Fitting an antibody Fv to the UPF0102 protein CSE_06130

A phenylalanine closes the target chain, at the tip of a short tail that runs arginine, aspartate, isoleucine, phenylalanine. That tail, together with a helix and the edges of nearby strands, formed the site for an antibody Fv against UPF0102 protein CSE_06130 from Caldisericum exile. All structures and outcomes here were computed, so real binding may differ.

Target sequence: MFRSLGKEGEDLATKYLISRGFKILERNFRTPFGEIDIIAVKDGKLHFIEVKTRSSENFGRGAEAVDKRKLSHIVSSINFYLKGRNFDYEIGILDILKVGNDFEINYIRDIF

Starting Fv: VH: EVQLQQSGPELVKPGASVKMSCKASGYDFTPYSIHWVKQKPGQGLEWIGYILIYTGSTKYNEKFKGKATLTSDKSSSTAYMELSSLTSEDSAVYYCARGRVFEYWGQGTLVTVSA VL: DIVMTQSPATLSVTPGDRVSLSCRASQSVGLLLHWYRQKSHESPRLLIKYASNRESGIPSRFSGSGSGSDFTLSINSVEPEDVGVYYCQNGYSRPLTFGSGTKLEIK

Numbering is sequential along each chain. Antibody residues carry the label VH or VL, and unlabelled residues belong to the target.

At the start, VH held the tail, making backbone hydrogen bonds to R109 and D110 and covering I111 and F112. VL lay along the helix from K68 to S76 and reached the stretch from N86 to I91. This design was the first lead, and each step was compared with the current lead.

The first step combined VL L31S/L32F in CDR-L1 with VL R54Q in CDR-L2, and predicted binding was sharply reduced. The leucines had rested on the helix, VL L31 against V75 and S76 and VL L32 against L71 and S72, while VL R54 met N86. The variant could not be placed reliably, leaving the cause unclear.

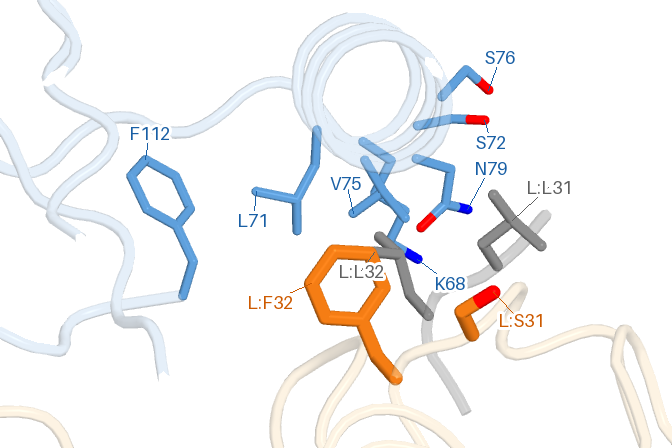
VL L31S/L32F beside L71, S72, V75 and S76, with old side chains gray, new ones orange and target residues blue. In every panel, a dashed line is a polar contact in that particular model; the text goes by what most predictions agree on, which may be fewer bonds.

VH V101F in CDR-H3, with VL L31W, came out far behind in the prediction. The phenylalanine reached D110, which the valine had not held steadily, and the tryptophan kept V75 and S76 while adding a hydrogen bond to S76. These gains do not explain the loss, though two bulky rings may have been hard to accommodate.

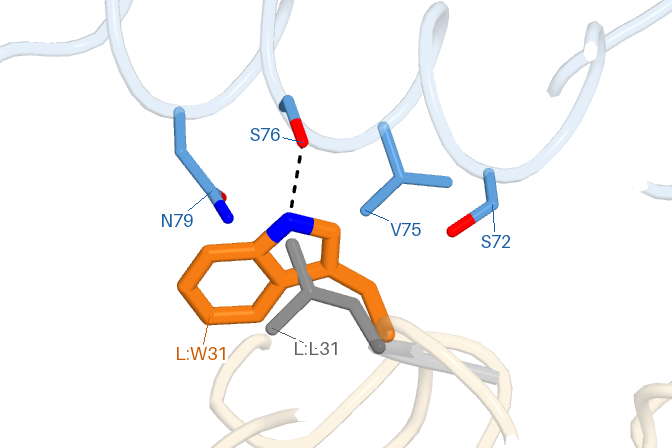
VL L31W near V75 and S76.

Next came VH Y54F in CDR-H2 with VL L31V, a pair predicted to be harmful. Removing the tyrosine hydroxyl ended a hydrogen bond to N106, although the ring stayed against N106 and I108. The shorter valine reached V75 but no longer S76. Either trim, or both together, could have loosened the fit.

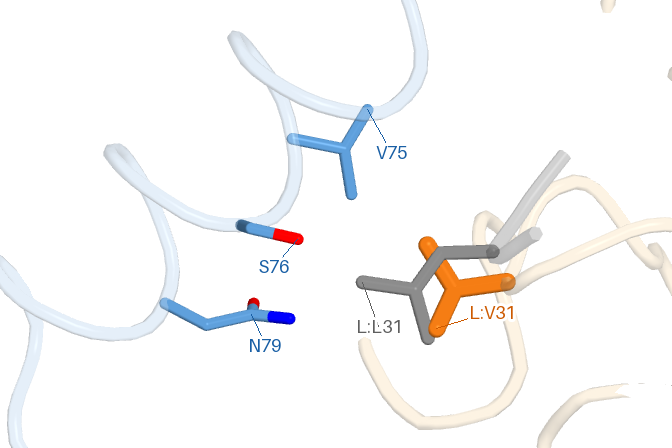
VL L31V with V75, S76 and N79.

With VH Y54W and VL S52T/Y92K, predicted binding was essentially unchanged. The tryptophan traded N106 for nonpolar contact with I108 and I111, suggesting that the N106 hydrogen bond was replaceable. VL position 52, in CDR-L2, still only grazed N79 and N86. In CDR-L3, the lysine gave up most of the tyrosine's contact with K68. The lead was kept.

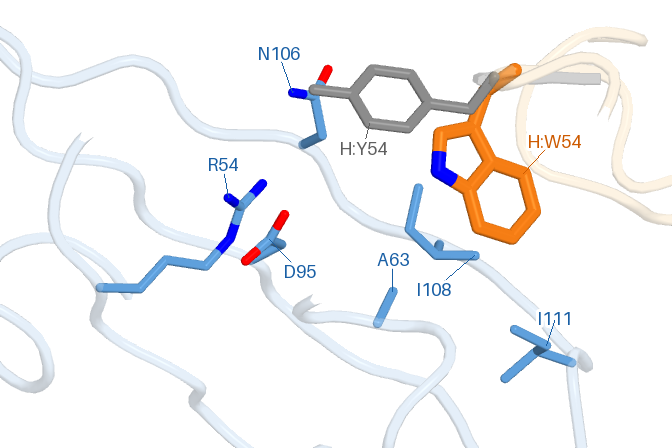
VH Y54W among N106, I108 and I111.

VL S52G/N53Y, both in CDR-L2, was predicted to be very harmful. The asparagine had bonded to the F87 backbone and touched Y89. The tyrosine kept both and added L82 and the D88 backbone, but the glycine lost steady contact, framework residue VL K49 lost its salt bridge to D88, and VL R54 stopped leaning on N86. The larger ring or more flexible backbone may have unsettled the loop.

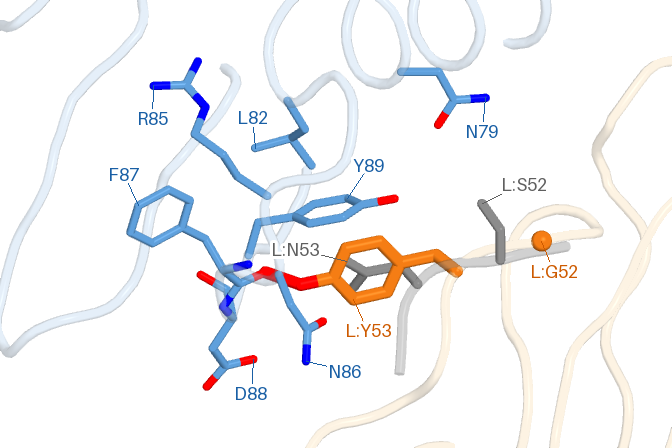
VL S52G/N53Y near L82, F87, D88 and Y89.

Predicted binding also fell steeply with VL L32N/S52E. Both new side chains found hydrogen bonds, to S72 and N79 respectively. However, the leucine's cover of L71 disappeared, as did the bond from VL N53 to the F87 backbone. Polar groups must shed water to pair up, so the new bonds may have been poor compensation.

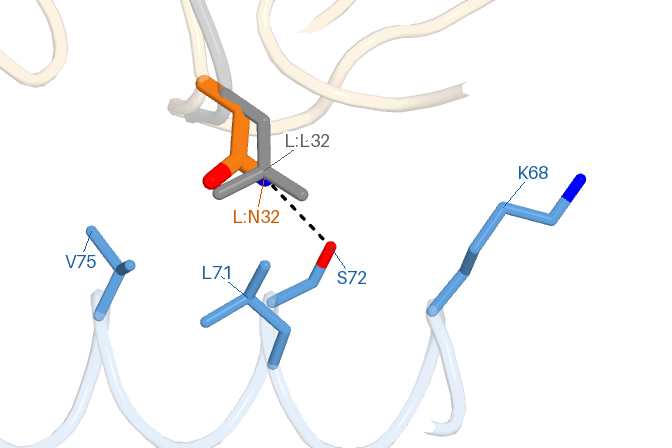
VL L32N beside L71 and S72.

VH T55N/R100W, in CDR-H2 and CDR-H3, came out level in the prediction and was not adopted. The asparagine bonded to E64, which the threonine had only brushed. Like the arginine, the tryptophan held D110 backbone to backbone and covered I111 and F112, and it added a bond to the I111 backbone. VH position 100 seemed not to need its charge.

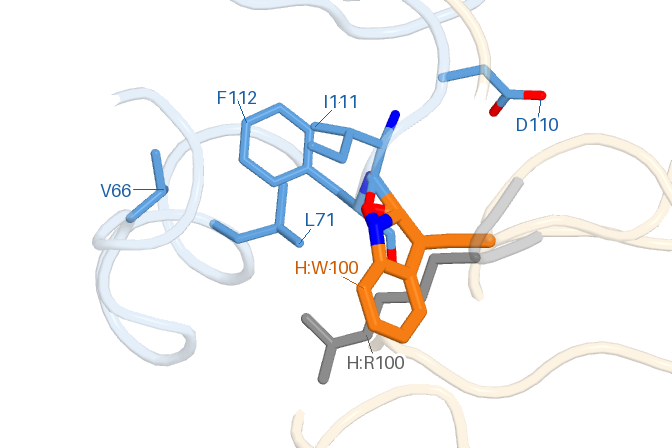
VH R100W against D110, I111 and F112.

Pairing VH R100W with VH Y32D in CDR-H1 greatly reduced predicted binding. No dependable pose emerged. Since the tryptophan had just been tolerated, suspicion fell on the aspartate. It removed a ring that lay against R109 and D110 and hydrogen-bonded to R109, and it could have been repelled by D110.

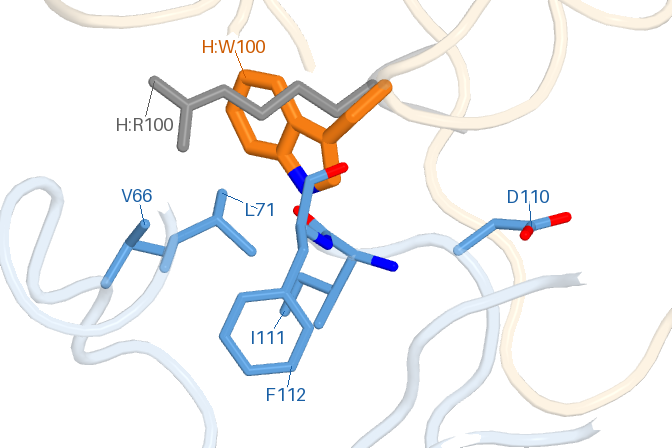
VH R100W laid onto the earlier design's pose, near D110, I111 and F112.

VH Y32W with VL L32Q finished far behind in the prediction. One swap enlarged the ring beside R109 and D110, and the other made the side chain facing L71 polar. With the binding arrangement uncertain, their effects could not be separated.

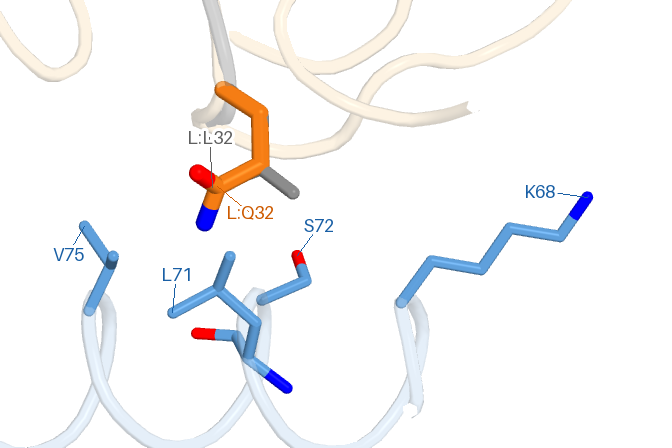
VL L32Q overlaid on the earlier design's pose, beside L71 and S72.

The combination of VH Y54N and VL L32Y/Y50L was predicted to be strongly harmful. The model found no convincing placement for it. Besides changing the groups facing I108 and L71, it removed the CDR-L2 tyrosine that spanned V75, Y89 and I91. Leucine is nonpolar too, but may lack the breadth to bridge helix and strand.

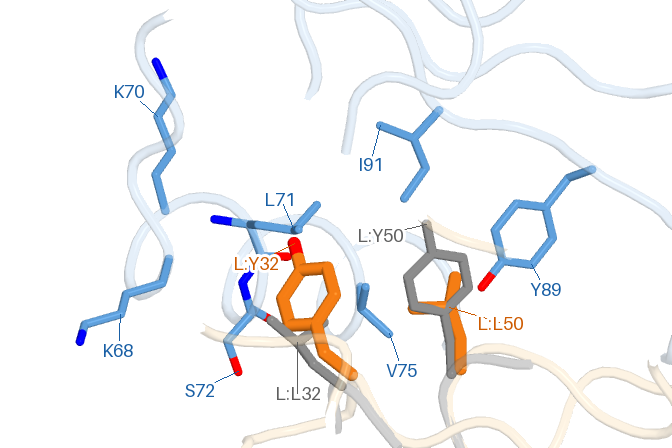
VL L32Y/Y50L superimposed on the earlier design's pose, near L71, V75, Y89 and I91.

VH P31E in CDR-H1, together with VL S93D/R94Y in CDR-L3, improved predicted binding. The glutamate kept the proline's backbone bond to R109, lay along that side chain and formed a salt bridge with it. The aspartate likewise turned the serine's contact with K68 into a salt bridge. VL position 94 had no stable partner before or after, while VH V101 now engaged D110. Matching acids to two basic residues plausibly helped, though no swap was tested alone. All three entered the new lead.

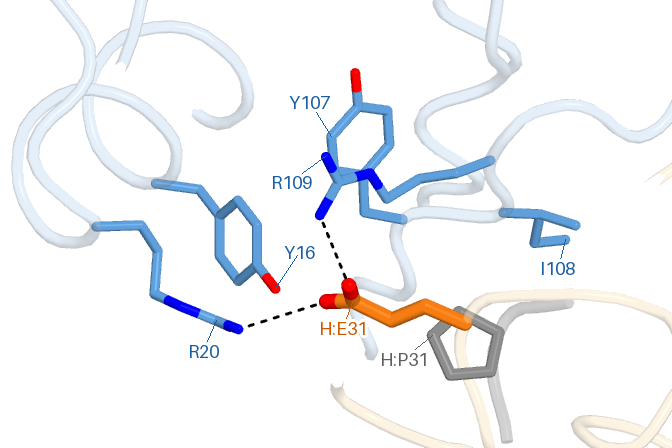
VH P31E beside I108 and R109.

On that lead, VH L52I/T55N with VL L31F was predicted to be harmless, with no gain to keep. In CDR-H2, the isoleucine met I111 where the leucine had skimmed I108, and the asparagine merely brushed G60. The phenylalanine retained V75 but not S76, so losing S76 alone probably did not explain the earlier result with valine.

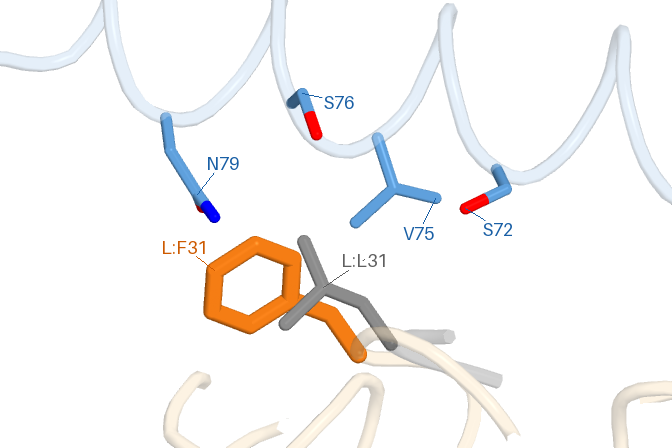
VL L31F near V75 and S76.

For VL L32N/Y50I, the prediction showed a large drop in binding. The complex could not be modelled with confidence. The swaps replaced the leucine on L71 and the ring across V75, Y89 and I91. Both substitutions of VL Y50 had now fared badly, but each came with a change at VL L32, so the ring's importance remained an inference.

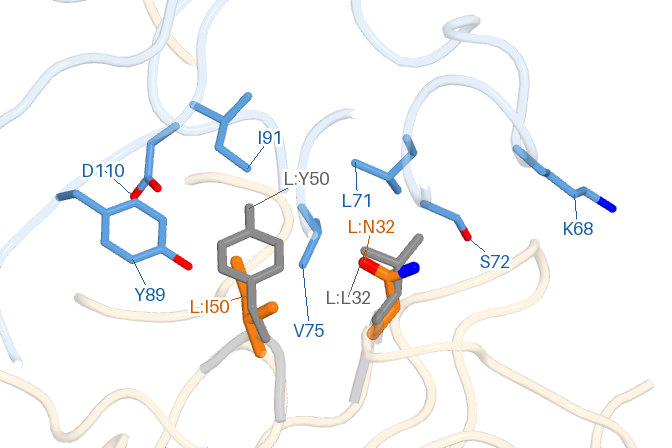
VL L32N/Y50I with L71, V75, Y89 and I91.

VH V101T with VL E55A in CDR-L2 came out ahead in the prediction. Threonine is about the size of valine, and it preserved the packing and backbone bond with D110 while its hydroxyl added a hydrogen bond. Alanine removed a negative charge close to the acidic D88. VH S33 also settled against F112. Better polar pairing and less repulsion could each have contributed, and both swaps were carried into the current lead.

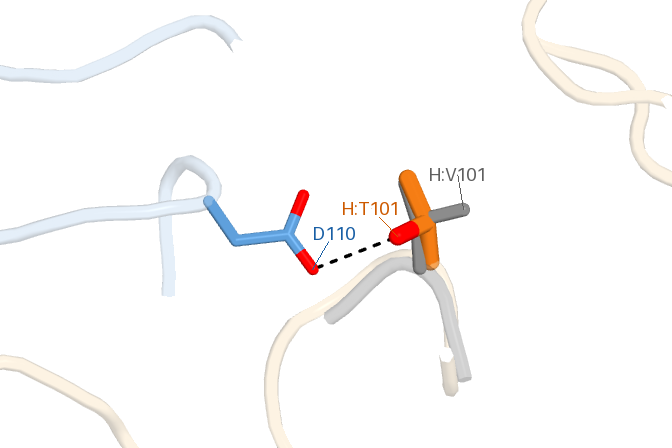
VH V101T next to D110.

Predicted binding was much reduced by VH Y32Q/R100V/T101R. The glutamine's hydrogen bond went to D110 instead of R109, and the valine kept the main contacts of VH R100. The new arginine formed a salt bridge with D110 but lost the threonine's hydrogen bonds and close fit. A complementary charge apparently could not make up for the combined changes around the tail.

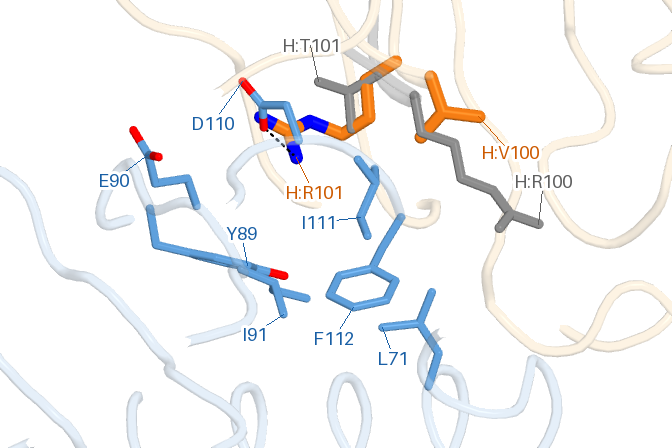
VH R100V/T101R near D110, I111 and F112.

VH Y32F with VL L32K left predicted binding about where it was, and the lead stood. The phenylalanine stayed against R109 and D110 without a hydrogen bond, suggesting that the ring mattered more than the hydroxyl. The lysine left L71 and S72 for F112, which lost contact with VH S33, VH Y50 and VH L52 and gained a backbone bond from VL Y50. Leucine was thus not indispensable, perhaps because the tail could shift.

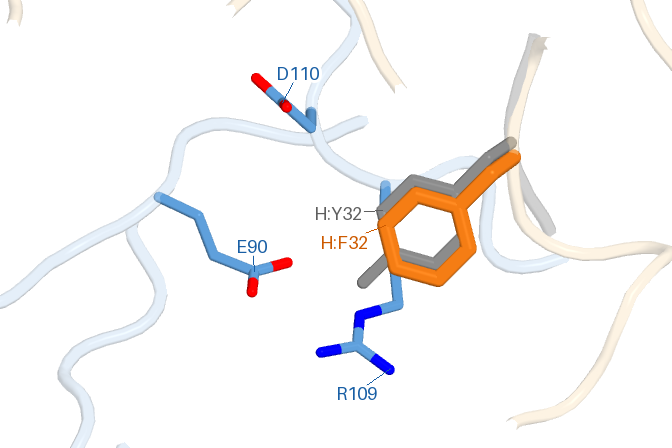
VH Y32F with E90, R109 and D110.

VH R100K with VL N53T/Y92F was predicted to be neutral and was set aside. Lysine preserved the backbone pairing with D110 and the cover over I111 and F112. Threonine kept Y89 but dropped the bonds to N86 and F87, perhaps offset by a new one from the VL S52 backbone to N86. Phenylalanine lay against K68 as tyrosine had.

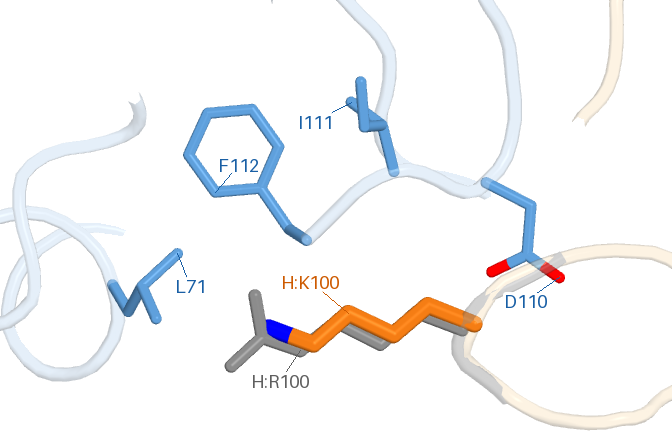
VH R100K beside D110, I111 and F112.

Combining VH R100K with VL S56D/Y94N made no clear difference to predicted binding, so it too was left behind. The lysine behaved as before, and the asparagine lost only a faint touch on F112. The CDR-L2 aspartate put negative charge near D88, which the serine had just grazed. Any repulsion there seemed mild.

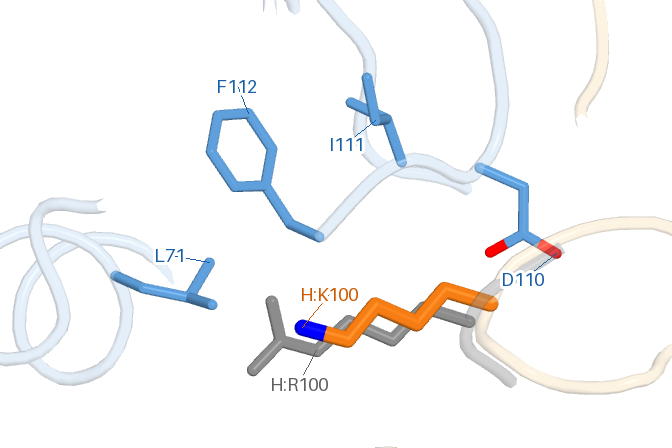
VH R100K with L71, D110, I111 and F112.

The best design carried VH P31E/V101T and VL E55A/S93D/R94Y. It came out far ahead of the starting Fv in the prediction, with a confidently modelled interface.

Final Fv: VH: EVQLQQSGPELVKPGASVKMSCKASGYDFTEYSIHWVKQKPGQGLEWIGYILIYTGSTKYNEKFKGKATLTSDKSSSTAYMELSSLTSEDSAVYYCARGRTFEYWGQGTLVTVSA VL: DIVMTQSPATLSVTPGDRVSLSCRASQSVGLLLHWYRQKSHESPRLLIKYASNRASGIPSRFSGSGSGSDFTLSINSVEPEDVGVYYCQNGYDYPLTFGSGTKLEIK

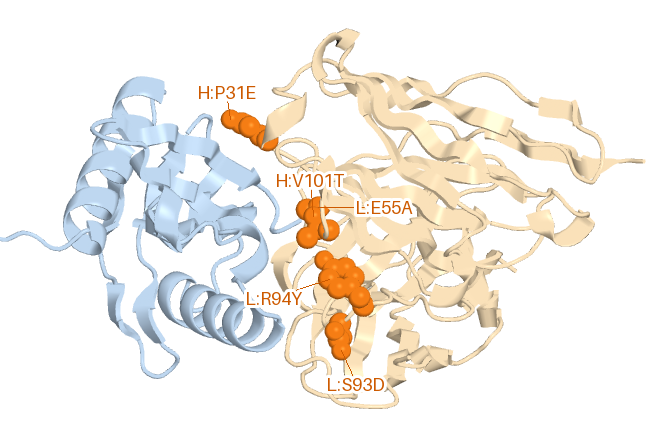
The whole final complex, with the target pale blue, the Fv pale orange and side chains that differ from the start as orange spheres.

On this target, the predictions favor a close hold on the tail from R109 to F112. That means an acid at VH position 31 for R109, a tyrosine or phenylalanine at VH position 32, and a small hydroxyl-bearing residue at VH position 101 for D110. VH position 100 should keep its backbone pairing with D110 and cover I111 and F112, which arginine, lysine and tryptophan all did.

Along the helix, the predictions favor an acid at VL position 93 for K68, leucine or phenylalanine at VL position 31 over V75, and the original VL Y50 across V75, Y89 and I91. Leucine is the safest choice at VL position 32, though lysine was tolerated. Near D88, they favor keeping VL K49 and a compact VL position 53, with an uncharged VL position 55.

They discourage large side chains at VH position 101, polar replacements for the ring at VH position 32, and trading established packing for an extra hydrogen bond. Because every step changed several residues, these preferences are best supported in the combinations tried.